Substitutions in a minibinder against a Sphingomonas Omp19 domain protein

The target is an alkaline proteinase inhibitor/outer membrane lipoprotein Omp19 domain-containing protein from Sphingomonas sp. Leaf33, and the sequence used may represent one domain of it. The site combines a loop near the amino terminus with several strands and their connecting loops.

Target sequence: MGGEASSNQDSLMMREPSELTGRWTVFAGKTICTLAFTSDRIESANAWRVSDEARCLDGIAPRIVGWRPAPDGIELVSADRRTVVMFDAAGQGRSPQGEAIALRRATD

Starting binder, a helical design of 68 residues: MSRRDEEEVLERLMPYLIRILKEAKRALSPREYRRVRRAVVFAFWRLERDFDFDVLRRAMRRFIREVQ

Predicted complex (target, then binder):
Amino acid sequence: MGGEASSNQDSLMMREPSELTGRWTVFAGKTICTLAFTSDRIESANAWRVSDEARCLDGIAPRIVGWRPAPDGIELVSADRRTVVMFDAAGQGRSPQGEAIALRRATD
Amino acid sequence: MSRRDEEEVLERLMPYLIRILKEAKRALSPREYRRVRRAVVFAFWRLERDFDFDVLRRAMRRFIREVQ
Repeated sequence: MGGEASSNQDSLMMREPSELTGRWTVFAGKTICTLAFTSDRIESANAWRVSDEARCLDGIAPRIVGWRPAPDGIELVSADRRTVVMFDAAGQGRSPQGEAIALRRATD
Repeated sequence: MSRRDEEEVLERLMPYLIRILKEAKRALSPREYRRVRRAVVFAFWRLERDFDFDVLRRAMRRFIREVQ
């Protein structure tokens, strides 16, 4: 009986970090940032390192150093463990300035 | 605080939160319950500033299972 198992009744879940590593894209207005969610642990941030070689996030939320899973979502965090951006299960979030932003897995 | 100490703190806290949510589940419509549950789950998750991620994640997974 697997039909009802696909319902949104299990919307509260936490993904494993290994499920989320890889390339991701943040959309903020006309700005598009491609990031890497790495498996490098940053113990002080209680998170894993976000790689942003283009420094694209500096224009959106410059304090971001790391990522981690959250209940039904993903957090981008600063070096002092504070959540800078929270994305929900649909990948929707808000910048520190309150602007709508989105997070999606990058296409090849 | 050691990871073992952190686990003990969460184990002592979780039953109170679970009881509150089980009472809410009995008293609220399913939609209202899900809204309250989400608020409580995220409040509990804010402990990430004080607890190691792996410790908190394990506790959170158990918590979510108990309060679905």

All structures and binding outcomes described here are predictions, with no affinity measurements behind them. Each round alters the best design so far, called the incumbent, and is judged against it.

1. The substitution p.Ser29Gly alters a binder loop residue that has no stable contact with the target. Predicted binding is about the same, and the starting design remains the incumbent. Gly29 is equally uninvolved, which probably explains the tolerance. A new salt bridge between binder Arg37 and target Asp10 brings no evident benefit.

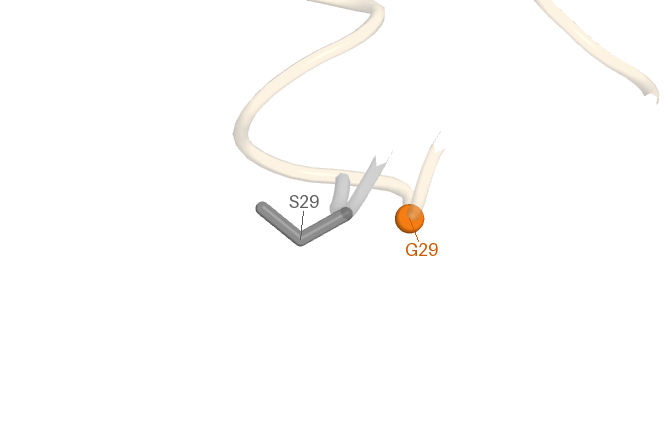
Close-up of p.Ser29Gly, with no target residue near enough to draw; close-ups show old side chains in gray, new ones in orange and target residues in blue. Here and below, any dashes link polar atoms that lie close in one sampled model; some don't hold up in repeat predictions, and the text doesn't count them.

2. In helix 3, p.Met60Val shortens a side chain that rests against target Met14 and Pro71. The variant is predicted to bind about as well and is not kept. Val60 still reaches target Met14 but loses Pro71, suggesting that the proline contact from this position is dispensable.

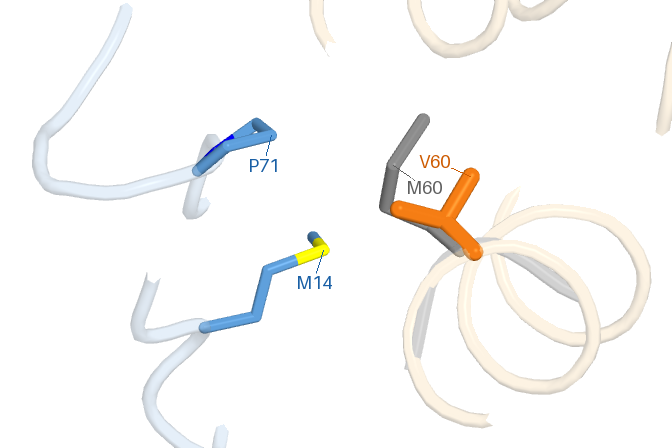
Binder p.Met60Val with target Met14 and Pro71.

3. The binder's own Met14, in helix 1, makes no lasting target contact and is trimmed by p.Met14Ala. Predicted binding is essentially unchanged, so the incumbent stands. Ala14 also stays clear of the target, a likely reason that its size matters little. Elsewhere, binder Arg46 comes near the similarly charged target Arg68 without apparent cost.

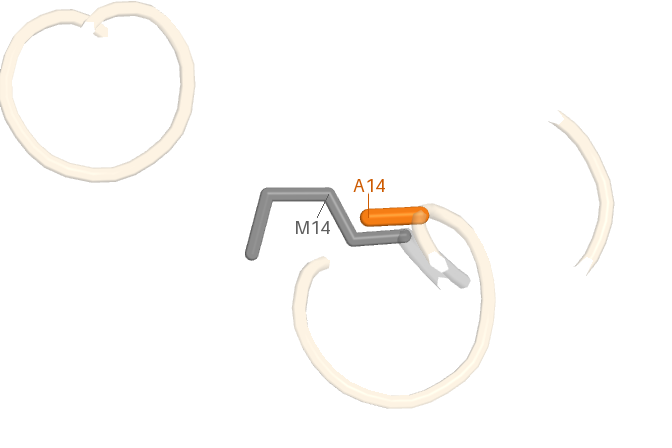
Binder p.Met14Ala, with no target residue close enough to show.

4. In helix 2, p.Arg37Lys replaces an arginine that only grazes target Leu12. The design is predicted to bind neither better nor worse, and arginine stays. Lys37 lies more fully against Leu12, and binder Arg61 gains contact with target Met14. Lysine and arginine both carry a positive charge on a long aliphatic stem, which may make them interchangeable here.

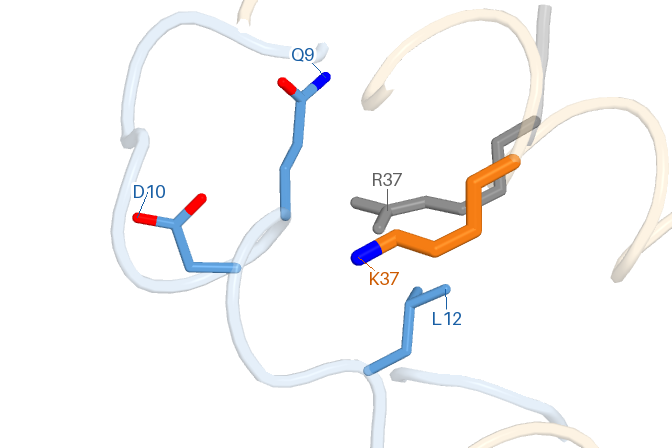
Binder p.Arg37Lys with target Gln9, Asp10 and Leu12.

5. The charge reversal p.Arg49Glu affects a loop residue that hydrogen-bonds through its backbone to target Arg81 and lies against the like-charged target Arg82. Modelled binding stays level, and the substitution is dropped. Glu49 keeps the backbone bond and forms a salt bridge with Arg82. Trading repulsion for attraction would ordinarily help, so the contacts do not explain this result.

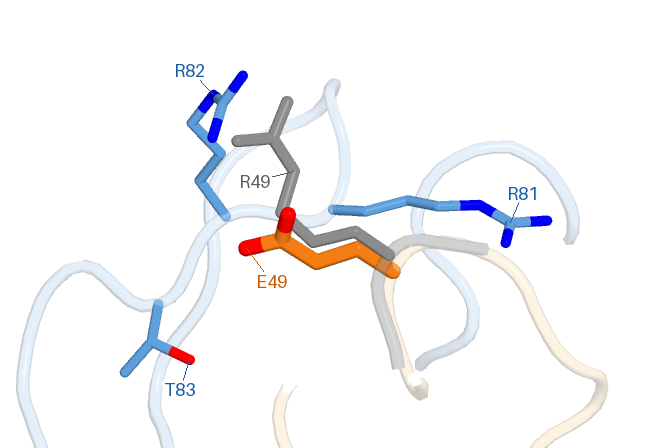
Binder p.Arg49Glu with target Arg81, Arg82 and Thr83.

6. With p.Arg38Asn, helix 2 exchanges an arginine that forms a salt bridge to target Asp72 for a neutral amide. The prediction is about the same, leaving the incumbent in place. Asn38 gives up the bridge and touches target Leu12. Either the bridge contributes little or the new contact offsets its loss.

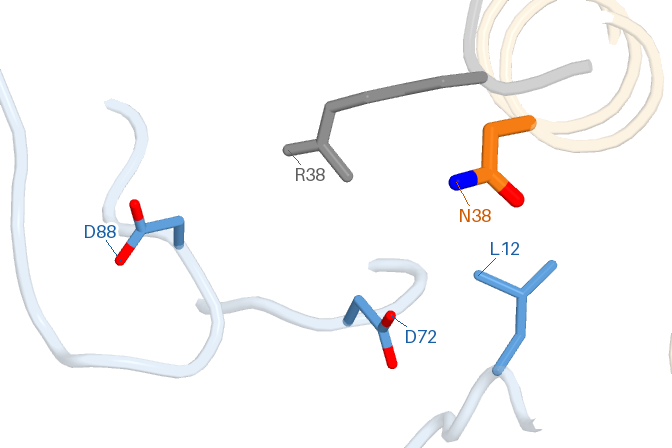
Binder p.Arg38Asn with target Leu12, Asp72 and Asp88.

7. In helix 3, p.Arg61Glu reverses the charge of a residue salt-bridged to target Glu16. This variant is predicted to bind better and becomes the incumbent. Glu61 lies against target Met13, while binder Arg38 gains contact with target Leu12 and binder Met60 loses target Pro71. A closer fit to the target's amino-terminal loop may outweigh the lost bridge, although charge alone would suggest the opposite outcome.

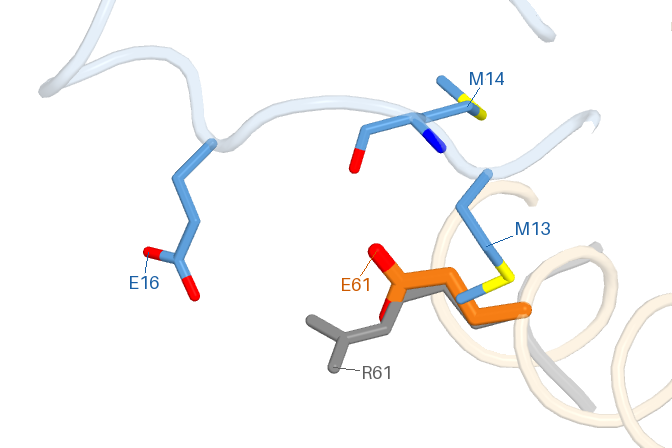
Binder p.Arg61Glu with target Met13, Met14 and Glu16.

8. In helix 2, p.Arg46Glu reverses the charge of a residue salt-bridged to target Glu75. The design is predicted to bind worse and is discarded. Glu46 finds no stable partner, and binder Arg38 loses its contact with target Leu12. The likely cost is the replacement of an attractive pair by an acid facing an acidic part of the target.

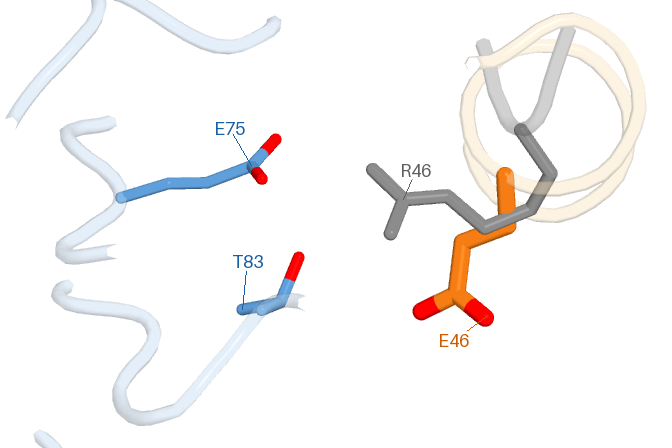
Binder p.Arg46Glu with target Glu75 and Thr83.

9. This round combines p.Phe42Ile/p.Glu61Trp. Binder Phe42 sits against target Pro71 and Met86, and binder Glu61 against target Met13. Predicted binding is far worse, and neither substitution is kept. The binder cannot be placed reliably on the target, so its new contacts are unknown. Loss of the aromatic ring at position 42, added bulk at position 61, or both could be responsible.

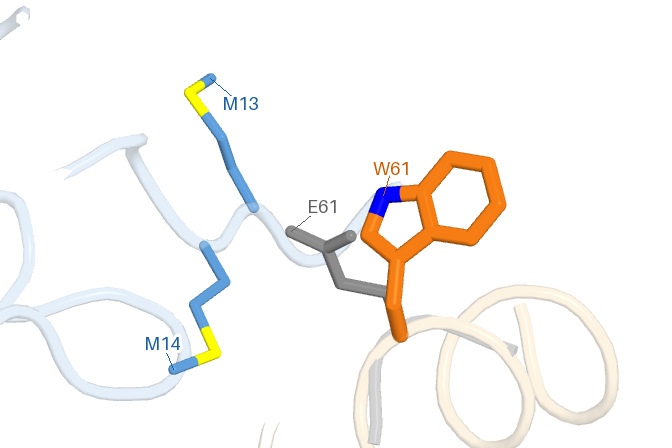
Binder p.Glu61Trp with target Met13 and Met14.

10. The pair p.Trp45Phe/p.Ile64Val makes two hydrophobic side chains smaller. Binder Trp45 touches target Met14, Ala70 and Pro71 and hydrogen-bonds to Glu75, while binder Ile64 meets target Leu12 and Met13. The result is predicted to bind better, and both substitutions enter the incumbent. Phe45 retains the nonpolar partners and rests against target Glu75 without a hydrogen bond; Val64 keeps the contacts of isoleucine. Smaller residues may fit the same surface more comfortably, but neither can be credited alone.

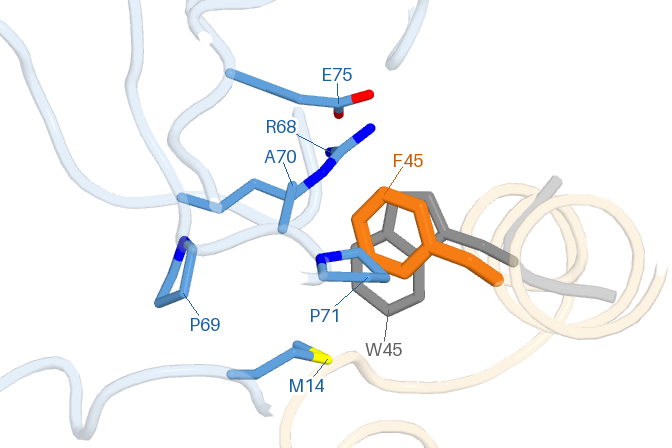
Binder p.Trp45Phe with target Met14, Arg68, Pro69, Ala70, Pro71 and Glu75.

11. At the end of helix 2, p.Glu48Phe replaces an acid that lies against target Arg68, forms a salt bridge with it, and makes a backbone hydrogen bond to target Asn46. The variant is predicted to bind far better and takes over as the incumbent. Phe48 itself has no persistent target contact, so the gain appears indirect. Binder Phe45 now reaches target Arg68, binder Arg38 pairs with target Asp10, and binder Glu61 is no longer close to target Glu16. The backbone of binder Arg49 gains a bond to target Asn46 and loses one to Arg81, while that of binder Phe53 releases Asn46. Removing the glutamate may let the interface settle differently; whether this requires phenylalanine is untested.

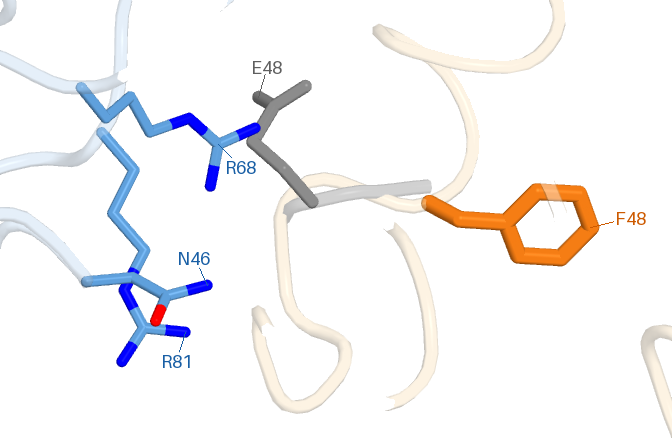
Binder p.Glu48Phe with target Asn46, Arg68 and Arg81.

12. The combination p.Phe45Trp/p.Phe53Tyr introduces hydrogen-bonding groups at two aromatic positions. Binder Phe45 contacts target Met14, Arg68, Ala70, Pro71 and Glu75, and binder Phe53, in helix 3, contacts target Met14, Pro17, Trp48, Arg68 and Pro69. The design is predicted to bind worse, so both phenylalanines stay. Trp45 regains the hydrogen bond to target Glu75. Tyr53 bonds to the backbone of target Pro69 and, through its own backbone, to Asn46, but loses Pro17. The salt bridge from binder Asp50 to target Arg81 also goes, as does the contact of binder Glu61 with target Met13. The added bonds seemingly fail to repay the disturbed fit, though the share of each substitution is unresolved.

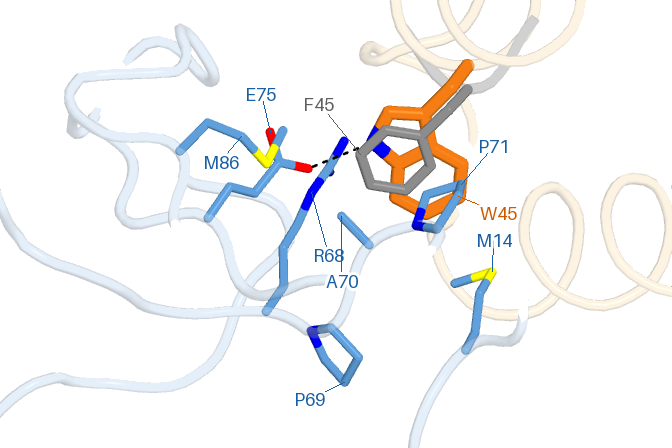
Binder p.Phe45Trp with target Met14, Arg68, Pro69, Ala70, Pro71, Glu75 and Met86.

13. Binder Arg38, now salt-bridged to target Asp10 and Asp72, changes sign in p.Arg38Glu. Little difference in binding is predicted, and the incumbent is retained. Glu38 loses the bridges and leans against target Leu12, as asparagine did in round 6. These ion pairs probably add little net stability, as is common for charges exposed to water.

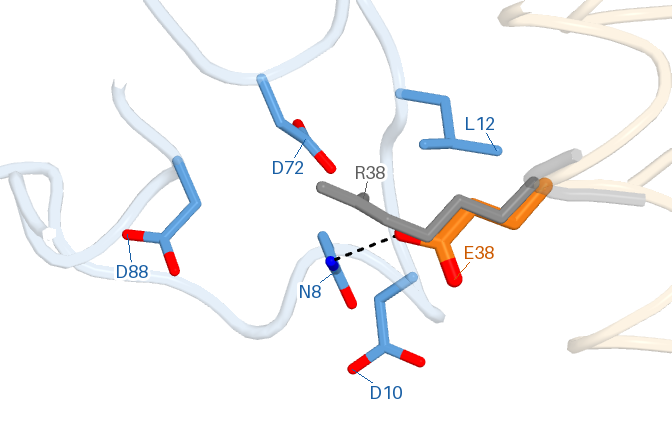
Binder p.Arg38Glu with target Asn8, Asp10, Leu12, Asp72 and Asp88.

14. Two arginines become nonpolar in p.Arg46Val/p.Arg57Met. Binder Arg46 by now only brushes target Met86. Binder Arg57 lies along target Met14 and Glu16, bonding to the backbone of the former and forming a salt bridge with the latter. This variant is predicted to bind far worse and is set aside. Val46 has no stable contact, and Met57 touches target Met14 and Pro69 without the polar bonds. Despite some new contacts elsewhere, binder Phe45 loses target Arg68 and binder Phe53 loses target Met14. Loss of the Arg57 anchor is a plausible cause, but position 46 was sensitive in round 8 and may contribute.

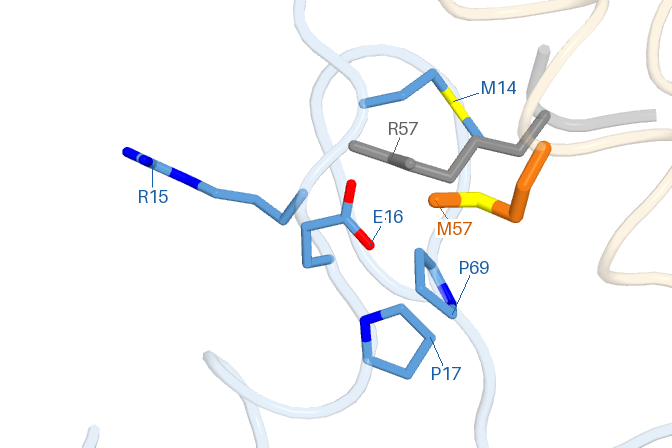
Binder p.Arg57Met with target Met14, Arg15, Glu16, Pro17 and Pro69.

15. In helix 3, p.Val55Leu enlarges a residue with no sustained target contact. Predicted binding is comparable, and valine stays. Leu55 likewise does not engage the target, so this conservative exchange probably leaves the interface undisturbed.

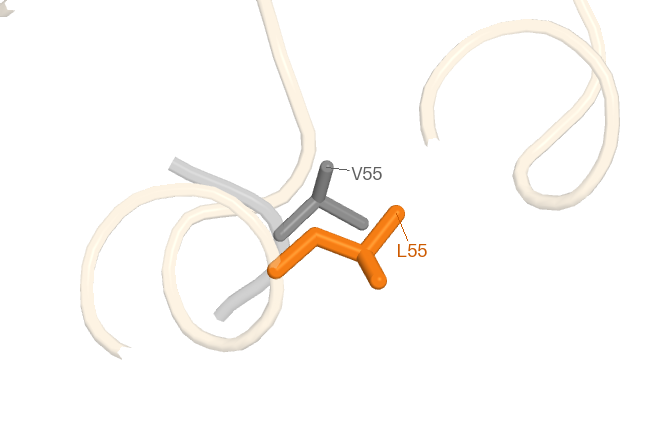
Binder p.Val55Leu, with no target residue close enough to show.

16. Helix 2 receives p.Arg37Tyr/p.Phe42Ile. Binder Arg37 rests on target Leu12, and binder Phe42 on target Pro71 and Met86. The pair is predicted to bind worse and is not adopted. Tyr37 keeps Leu12 and bonds to the backbone of target Ser11, whereas Ile42 trades its nonpolar partners for target Asp72. Nearby salt bridges rearrange, and binder Phe45 loses target Arg68 and Glu75. Both designs carrying Ile42 fare worse, which suggests that the ring matters, although that substitution is never tested alone.

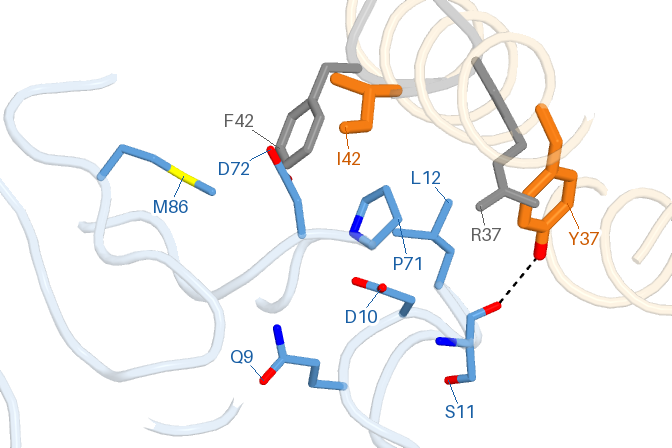
Binder p.Arg37Tyr/p.Phe42Ile with target Gln9, Asp10, Ser11, Leu12, Pro71, Asp72 and Met86.

The best design overall is the incumbent from round 11, which carries p.Trp45Phe/p.Glu48Phe/p.Arg61Glu/p.Ile64Val and is predicted to bind far better than the starting binder.

Final sequence: MSRRDEEEVLERLMPYLIRILKEAKRALSPREYRRVRRAVVFAFFRLFRDFDFDVLRRAMERFVREVQ

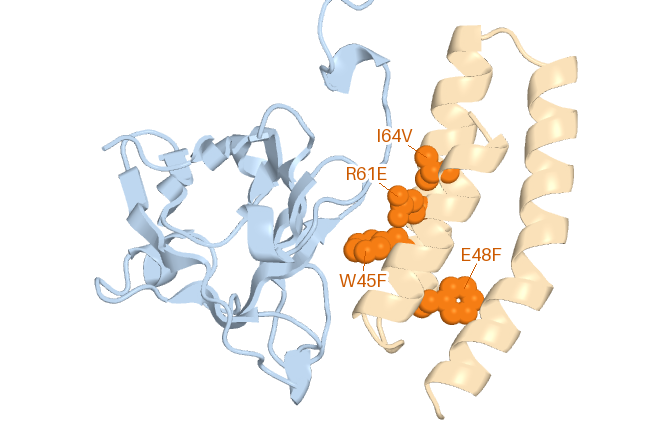
The final complex, with the target in pale blue, the binder in pale orange and side chains that differ from the start as orange spheres.

The predictions favor a binder with an aromatic, nonpolar center: Phe42 against target Pro71 and Met86, Phe45 across target Met14, Arg68, Ala70 and Pro71, and Phe53 among target Met14, Pro17, Trp48 and Pro69. Around it, binder Val41, Met60 and Val64 supply aliphatic contacts to the target loop from Leu12 to Met14. Binder Arg57 holds the same loop through a backbone bond and a salt bridge to target Glu16.

Salt bridges alone are a poor guide to predicted binding. The models prefer phenylalanine to a bridging glutamate at binder position 48, and glutamate to a bridging arginine at 61, while charge reversal makes little difference at 38 or 49. They disfavor an acid at binder position 46. On the evidence of paired substitutions only, they also argue against isoleucine at 42, tryptophan at 45 with tyrosine at 53, and making both Arg46 and Arg57 nonpolar.